# A nanobody on the helical face of a Bradyrhizobium protein

The surface this nanobody covers is mostly helical, and mixes small nonpolar patches with polar and acidic side chains. It belongs to a translational machinery protein from Bradyrhizobium, of which the sequence here may be a single domain.

Target: MSSTATPKTTTTHAHAIVWIDHLTAKIFGMGLTDVDTIVVPAHLASSHLHHKANSVGAGKVESDPNFLVTIGQALQNCTNVLIMGPGNEKTELLHHLQDTHPNIILRVEASDHPTDKEIIARGKEFFGFA

Starting nanobody: QVQLVESGGGSVQPGGSLRLSCVVSGYTISSFYIGWFRQVPGKGLEWVSGIYVSRSVSYYADSVKGRFTISQDNAKNTVYLQMNSLKPEDTAMYYCAARDVKDLSDYPKRYWGKGTQVTVSS

Modelled complex:
């Protein structure tokens, strides 16, 4: 067994709520009694943490080209997904999943800066688990 | 009117290679996401690969990662799918499809080609 709990890359739940913005996607797979969490960063972690002050593109964060694919893989067992977010990333994810995972029933809501607890509560309310 | 025409299909033995082309007319591809999809008779469409042309960002289904490569030639308004190490399970009708990423509606218009057959058999 690894040194601690191994982070999940795929939820086992049929229902998930996804918060997505320009920084991250937070995926909460849920059922009646439990919630699992997967976090997918939108940007490559190592490419901009150590860049020199005088390099071209100082302060820019490079997008992860696998961002949307990683989210889709995390949702591969899902039948129902609610996507939340403040910007165009929720629409980009919606369109991506429509192409790559056409059997998922998808819904989208605009949302502005909820806490993780608020996101989970909304998902449970939406899917009828609370 | 946007039209997509696939070509490059054919029959090969397992382990062989093919390159599919998707030529787009009636619009430039710069604002498009272009995807490759495949269908075995009696089954639903399966997404294979796609590319966001303006960002040159490409994505692959797990079943084809490391074997297939999607690429673009904007001067020819064309997207390619290089298929290497082909397996019998890659046998399908292959379609390209395009959507305009600037269309922010929930269900953007998708333009489909008519397909090109790929057959992999020993």
């Amino acid at each position: 067994m690894s040194s601690t709990a191994t982070p999940k890359t795929t939820t086992t739940h049929a229902h998930a709520i996804v918060w997505i913005d320009h920084l991250t996607a937070k995926i909460f797979g849920m059922g009646l009694t439990d919630v699992d969490t997967i976090v997918v960063p939108a940007h490559l972690a190592s490419s901009h943490l150590h860049h020199k002050a005088n390099s071209v593109g100082a302060g820019k964060v490079e997008s992860d080209p696998n961002f949307l694919v990683t989210i889709g893989q995390a949702l591969q067992n899902c039948t129902n997904v609610l996507i939340m977010g403040p910007g165009n990333e929720k629409t980009e994810l919606l369109h991506h999943l429509q192409d790559t995972h056409p059997n998922i029933i998808l819904r989208v809501e605009a949302s502005d800066h909820p806490t993780d607890k608020e996101i989970i509560a909304r998902g449970k309310e939406f899917f009828g688990f609370a | 009117q946007v039209q997509l025409v696939e070509s490059g299909g054919g029959s090969v033995q397992p382990g062989g290679s093919l390159r599919l082309s998707c030529v787009v007319s009636g619009y430039t591809i710069s604002s498009f996401y272009i995807g490759w999809f495949r269908q075995v008779p009696g089954k639903g469409l399966e997404w294979v690969s796609g590319i966001y042309v303006s960002r040159s960002v490409s994505y692959y289904a797990d079943s084809v990662k490391g074997r297939f490569t999607i690429s673009q030639d904007n001067a020819k308004n064309t997207v390619y799918l290089q298929m290497n190490s082909l397996k019998p399970e890659d046998t399908a009708m292959y379609y390209c499809a395009a959507r305009d990423v600037k269309d922010l509606s929930d269900y953007p218009k998708r333009y489909w080609g008519k397909g090109t057959q790929v057959t992999v058999s020993s």

Nothing here is measured: the structures are computed, and each replacement's effect is inferred from the modelled interface. Residues are numbered sequentially along each chain, not by an antibody scheme.

At the start, the binder's CDR2 loop lies against target Pro65, Leu68, Val69, Glu92 and His96, while CDR3 follows the target helix from Thr91 to Asp99.

## CDR2 and CDR3 along the helices

Binder Tyr59 in CDR2 rests on target Leu68, Val69 and His96, and Pro108 in CDR3 on target His95. Would you order Y59E + P108G, expecting it to bind better or worse than the starting design? Far worse, by prediction, and no reliable pose emerges. A charge on a largely nonpolar patch could be responsible, as could a loop loosened by glycine; this round cannot separate them.

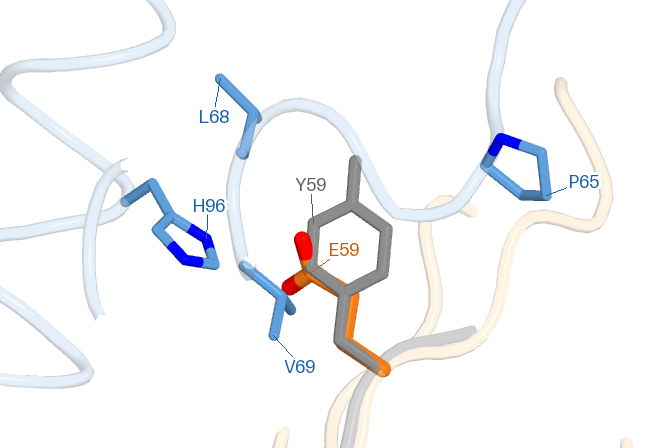
Y59E laid onto the earlier pose near target Pro65, Leu68, Val69 and His96, with the old side chain gray, the new one orange and target residues blue. Only one of the repeated predictions is pictured each time, with dashes for its possible hydrogen bonds; the text goes by what most predictions agree on, which may be fewer bonds.

Binder Leu104 in CDR3 touches target Thr91. What do you predict for L104Y? Probably no change in engagement. The ring reaches target Asn88 as well as Thr91, but the extra reach brings no evident gain, so leucine stays.

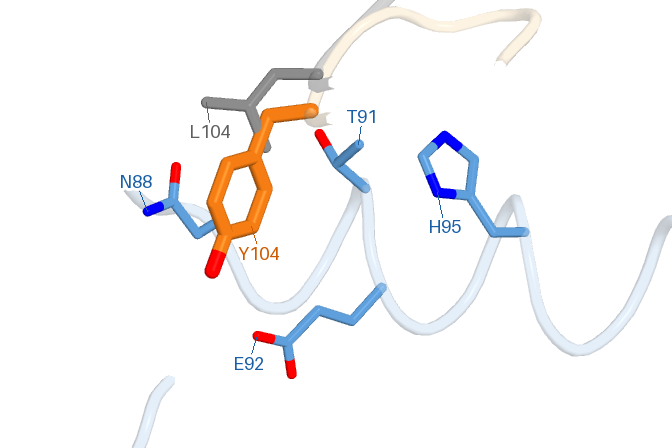
L104Y beside target Asn88, Thr91, Glu92 and His95.

In CDR3, binder Arg99 leans on target His95 and forms a salt bridge with target Asp99, while binder Tyr107 touches target Gln98. Is R99D + Y107W a poorer binder? Yes, it is predicted to be far poorer, with no dependable placement on the target. Turning an attraction into two facing acids is a likely cause, though the bulkier tryptophan may contribute.

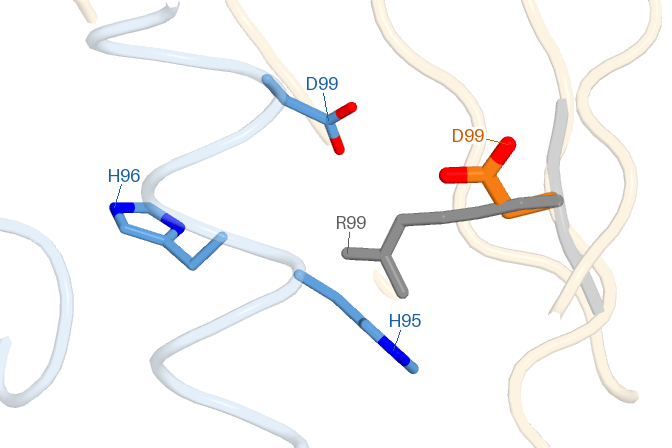
R99D laid onto the earlier pose near target His95, His96 and Asp99.

Binder Tyr52 in CDR2 lies against target Leu68, and Pro108 against target His95. How would you characterise Y52R + P108E? Predicted binding is severely impaired, and the model cannot place the binder with confidence. Both replacements exchange a packing ring for a flexible, charged side chain, so either could be at fault.

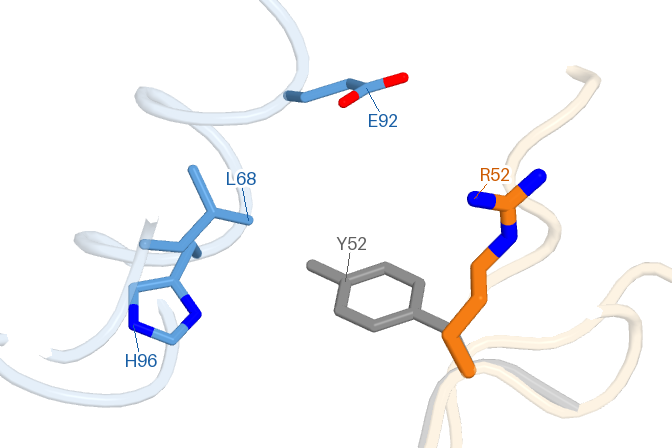
Y52R laid onto the earlier pose near target Leu68, Glu92 and His96.

Binder Arg55 in CDR2 makes a salt bridge with target Glu92. Can R55Y be regarded as beneficial? Yes, predicted binding improves, and this becomes the best design so far. Tyr55 gives up the bridge and settles on target Pro65. Binder Tyr52 also reaches Pro65, Val57 meets target Asn66, and Tyr59 hydrogen-bonds to target His96. Aromatic rings sit well against proline, and a better seated CDR2 seems to outweigh the lost charge pair.

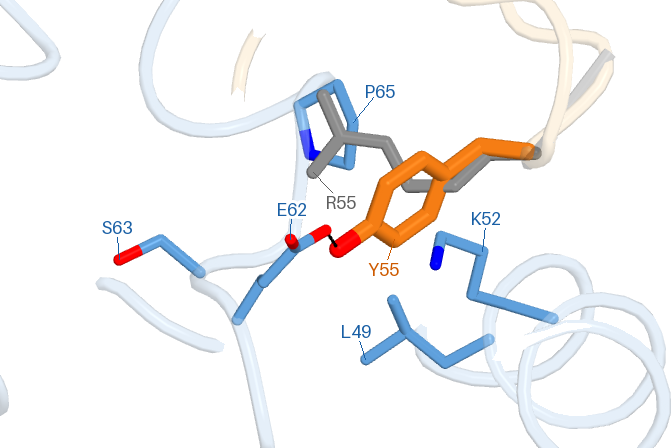
R55Y, with the old binder laid onto the new pose, near target Leu49, Lys52, Glu62, Ser63 and Pro65.

## CDR3 and the helix around target His95

Binder Ser105 hydrogen-bonds through its backbone to target His95. Does S105L make a better binder? No, a much worse one is predicted. That bond survives, but binder Arg110 loses its hydrogen bond to the backbone of target His95. Leucine gains no target contact, so its bulk may instead disturb the loop's shape.

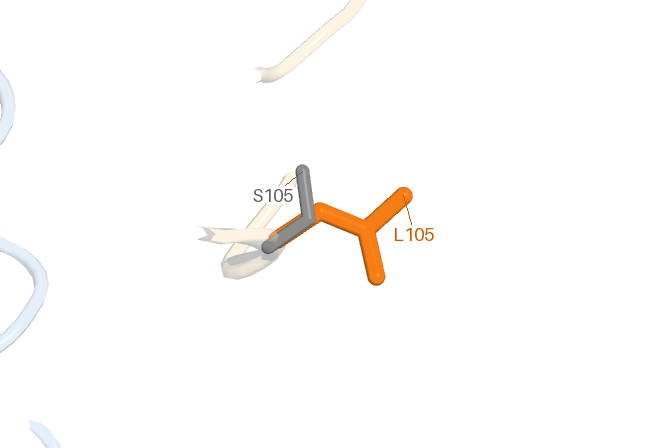
S105L, with no target residue close enough to be drawn.

Binder Arg99 lies against target His95 and Asp99, pairing with the latter's charge. Binder Asp106 touches target Leu94 and makes a backbone hydrogen bond with target Gln98. If you ordered R99Y + D106E, should you expect better or worse binding? Much worse, with no trustworthy pose. Tyrosine cannot supply the salt bridge, a plausible explanation, but the longer acid at 106 is not cleared.

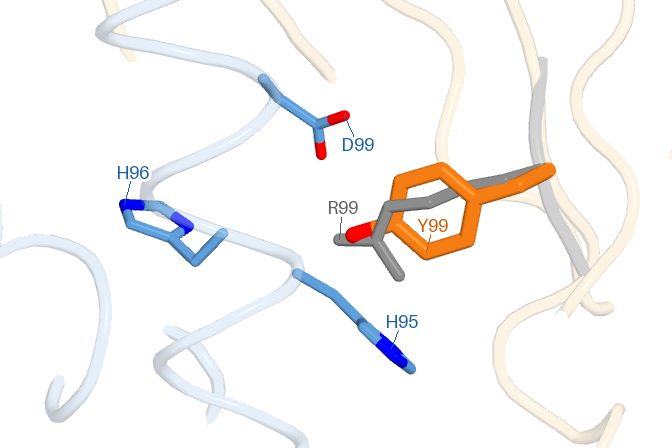
R99Y laid onto the earlier pose near target His95, His96 and Asp99.

Binder Leu104 still touches target Thr91. What follows from L104Y now that the binder carries Tyr55? Probably stronger engagement, and the replacement is kept. Tyr104 covers target Asn88, Thr91 and Glu92, and hydrogen-bonds to Glu92. Removing Arg55 may have freed that glutamate for a new partner, which would explain why the same replacement made no difference earlier.

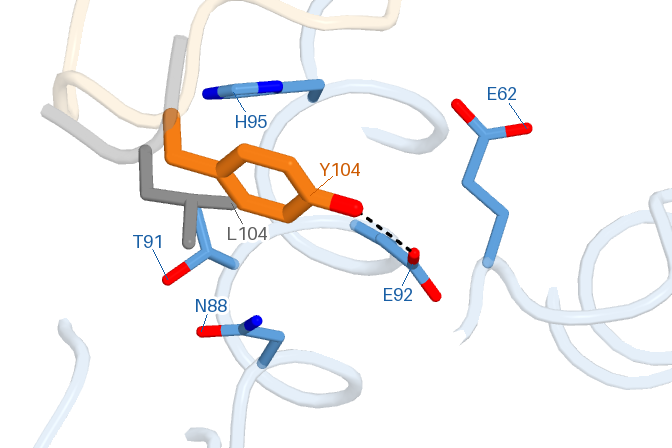
L104Y beside target Glu62, Asn88, Thr91, Glu92 and His95.

Given those contacts between binder Tyr104 and target Asn88, Thr91 and Glu92, is Y104P a poorer binder? Yes, far poorer in the prediction. Proline holds no lasting contact and the pose moves: binder Trp47 leaves target Asp99, and binder Tyr52 loses target Pro65 and its hydrogen bond to target His96. Proline probably offers too little surface while also constraining the backbone.

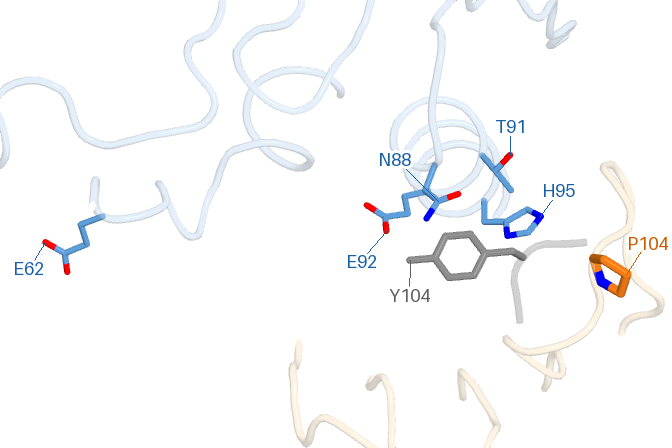
Y104P near target Glu62, Asn88, Thr91, Glu92 and His95.

## Around target Glu62 and Pro65

Binder Lys102 in CDR3 forms a salt bridge with target Glu62. How would you describe the outcome of K102R? Predicted binding is unchanged, and lysine stays. Arginine keeps no consistent target contact, which suggests that this bridge contributes little.

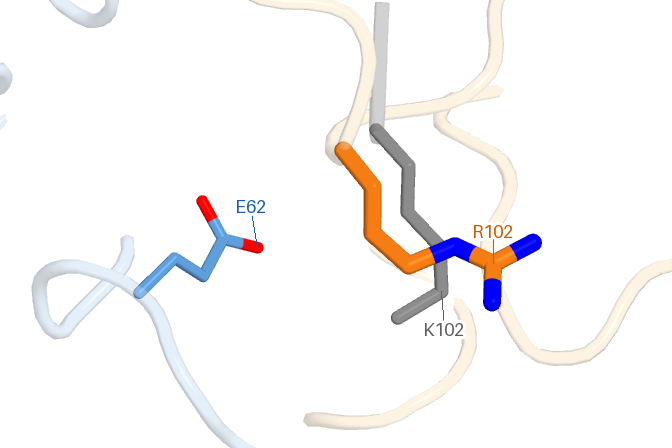
K102R near target Glu62.

Binder Tyr55 now touches target His51 and Pro65 and hydrogen-bonds to target Glu62. Is Y55F beneficial? No, it is predicted to be inconsequential, so tyrosine remains. Phenylalanine rests on target Leu49 and Pro65, while the binder's framework Phe37 loses touch with target Asp99. The ring appears to matter more than its hydroxyl.

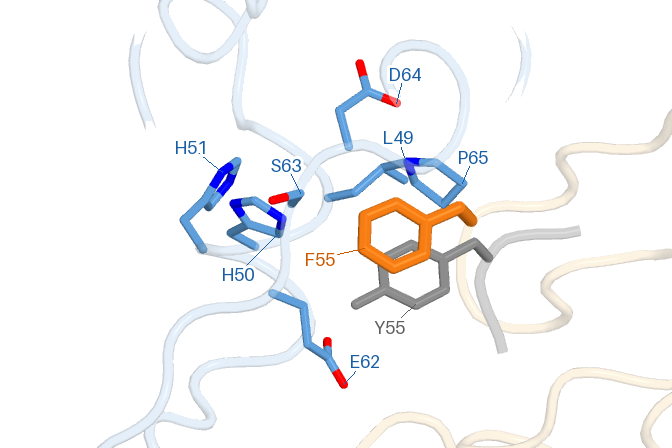
Y55F among target Leu49, His50, His51, Glu62, Ser63, Asp64 and Pro65.

## The residues facing target Glu92, His95 and His96

Binder Tyr59 lies on target Val69, His96 and Thr100, with a hydrogen bond to His96. Binder Tyr104 covers target Asn88, Thr91 and Glu92, with a hydrogen bond to Glu92. Does Y59F + Y104W make a better binder? Yes, the prediction says so, and both replacements are carried forward.

Phe59 keeps the same packing partners, and Trp104 adds target Lys60. Both hydrogen bonds disappear, as do the contacts of binder Phe37 and Trp47 with target Asp99. Nonpolar fit may count for more than those bonds, but this round alone cannot apportion the credit.

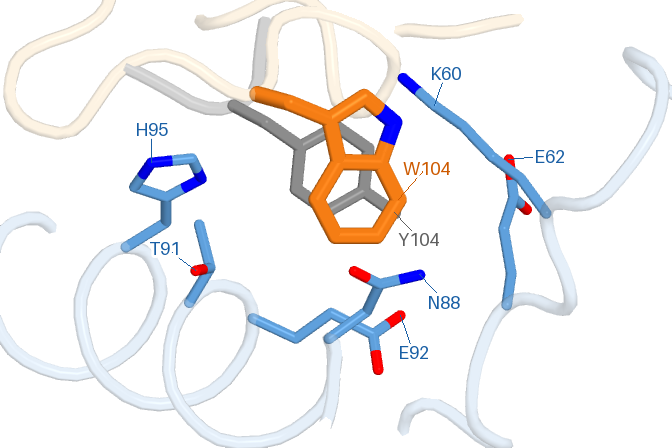
Y104W beside target Lys60, Glu62, Asn88, Thr91, Glu92 and His95.

Binder Tyr52 sits against target Pro65 and His96 and hydrogen-bonds to His96. Would you order Y52W in the hope of better binding? Predicted binding drops sharply. Tryptophan finds no stable contact and the binder shifts, pulling its Tyr55, Val57 and Phe59 off target Pro65, Asn66 and His96, respectively. New backbone hydrogen bonds, from binder Leu45 to target Asn103 and binder Tyr107 to target Leu106, do not compensate. The larger ring probably does not fit here.

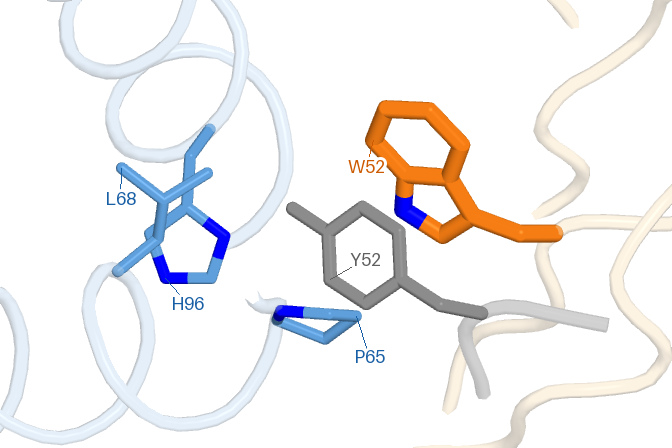
Y52W near target Pro65, Leu68 and His96.

Binder Asp103 in CDR3 only grazes target His95. What consequence do you expect from D103N? Probably no change in engagement, and aspartate is retained. Asparagine is just as marginal a contact, so the charge here seems unimportant.

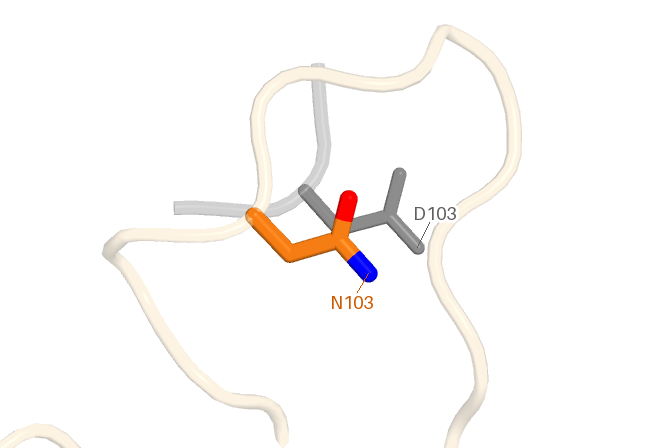
D103N, with no target residue near enough to be shown.

Binder Arg99 still rests on target His95 and holds its salt bridge to target Asp99. Is R99S a poorer binder? Yes, it is predicted to be far poorer, without a convincing pose. Here the arginine is replaced alone, so the loss can be assigned to this position. Its reach and positive charge both plausibly matter, since aspartate, tyrosine and serine all lack that combination.

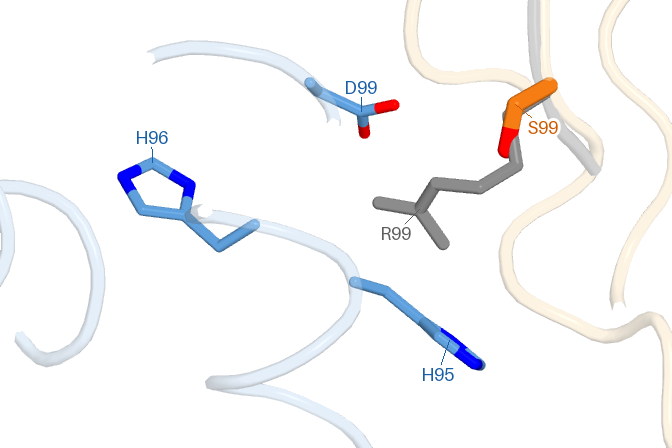
R99S laid onto the earlier pose near target His95, His96 and Asp99.

## CDR2 from target Leu49 to Thr100

Binder Tyr55 lies against target Leu49 and Pro65 and hydrogen-bonds to target Glu62. How would you characterise Y55E? Predicted binding is impaired. Glutamate still touches Pro65 but brings a negative charge close to Glu62, and binder Phe37 loses its contact with target Pro102. Repulsion and the missing ring are both likely costs.

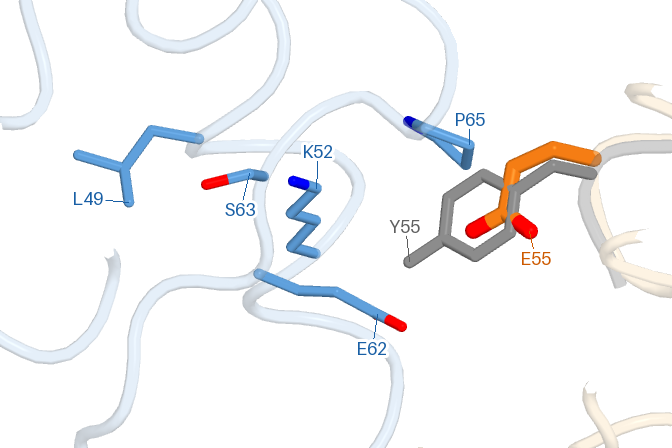
Y55E near target Leu49, Lys52, Glu62, Ser63 and Pro65.

Binder Phe59 rests on target Val69, His96 and Thr100. Can restoring its hydroxyl with F59Y be regarded as beneficial? No, it is predicted to be strongly detrimental. Tyrosine keeps those partners and regains the hydrogen bond to His96, yet binder Phe37, Tyr52 and Val57 lose their packing on target Pro102, His96 and Asn66, respectively. Accommodating the hydroxyl may unseat the neighbours. This isolates Phe59 as valuable alongside Trp104, but does not show that tryptophan itself beats tyrosine at 104.

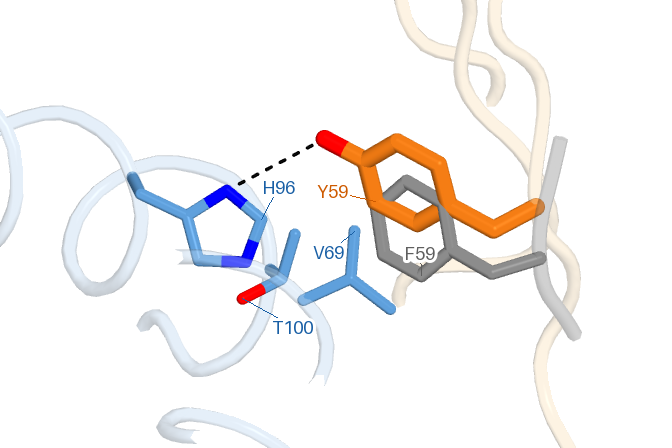
F59Y beside target Val69, His96 and Thr100.

## What this surface asks of a binder

The best design overall carries R55Y + Y59F + L104W relative to the start. It is predicted to bind far better, with a confidently modelled interface.

Final nanobody: QVQLVESGGGSVQPGGSLRLSCVVSGYTISSFYIGWFRQVPGKGLEWVSGIYVSYSVSFYADSVKGRFTISQDNAKNTVYLQMNSLKPEDTAMYYCAARDVKDWSDYPKRYWGKGTQVTVSS

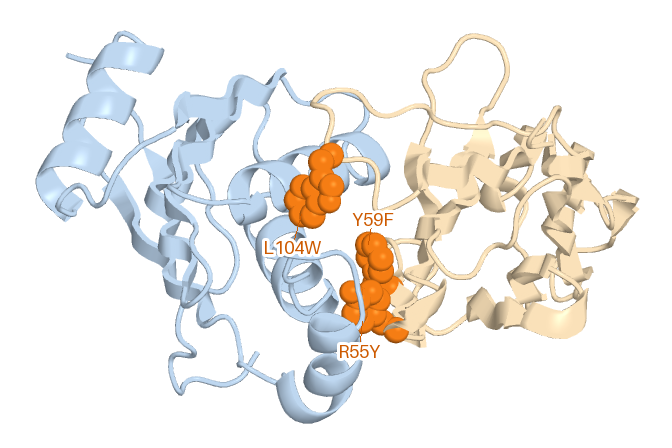
The whole final complex, with the target pale blue, the binder pale orange and the side chains that differ from the start as orange spheres.

The predictions favor a binder that grips the target's helix with CDR3 and lays aromatic rings on either side. Binder position 99 wants arginine, paired with target Asp99. Binder Ser105, Pro108 and Arg110 also hold this helix at target His95, though Pro108 is never changed alone and Arg110 is untested. Position 104 suits a large aromatic over target Asn88, Thr91 and Glu92, once Arg55 has been replaced.

In CDR2, the predictions favor tyrosine at 52 against target Pro65 and His96, tyrosine or phenylalanine at 55 on Pro65, and, alongside Trp104, phenylalanine at 59 over target Val69, His96 and Thr100. Binder positions 102 and 103 tolerate the conservative replacements tried.

They argue against losing binder Arg99, adding bulk at 52 or 105, placing proline at 104, or putting an acid at 55 beside target Glu62. An extra hydrogen bond or salt bridge appears worthwhile only when the surrounding packing stays in place.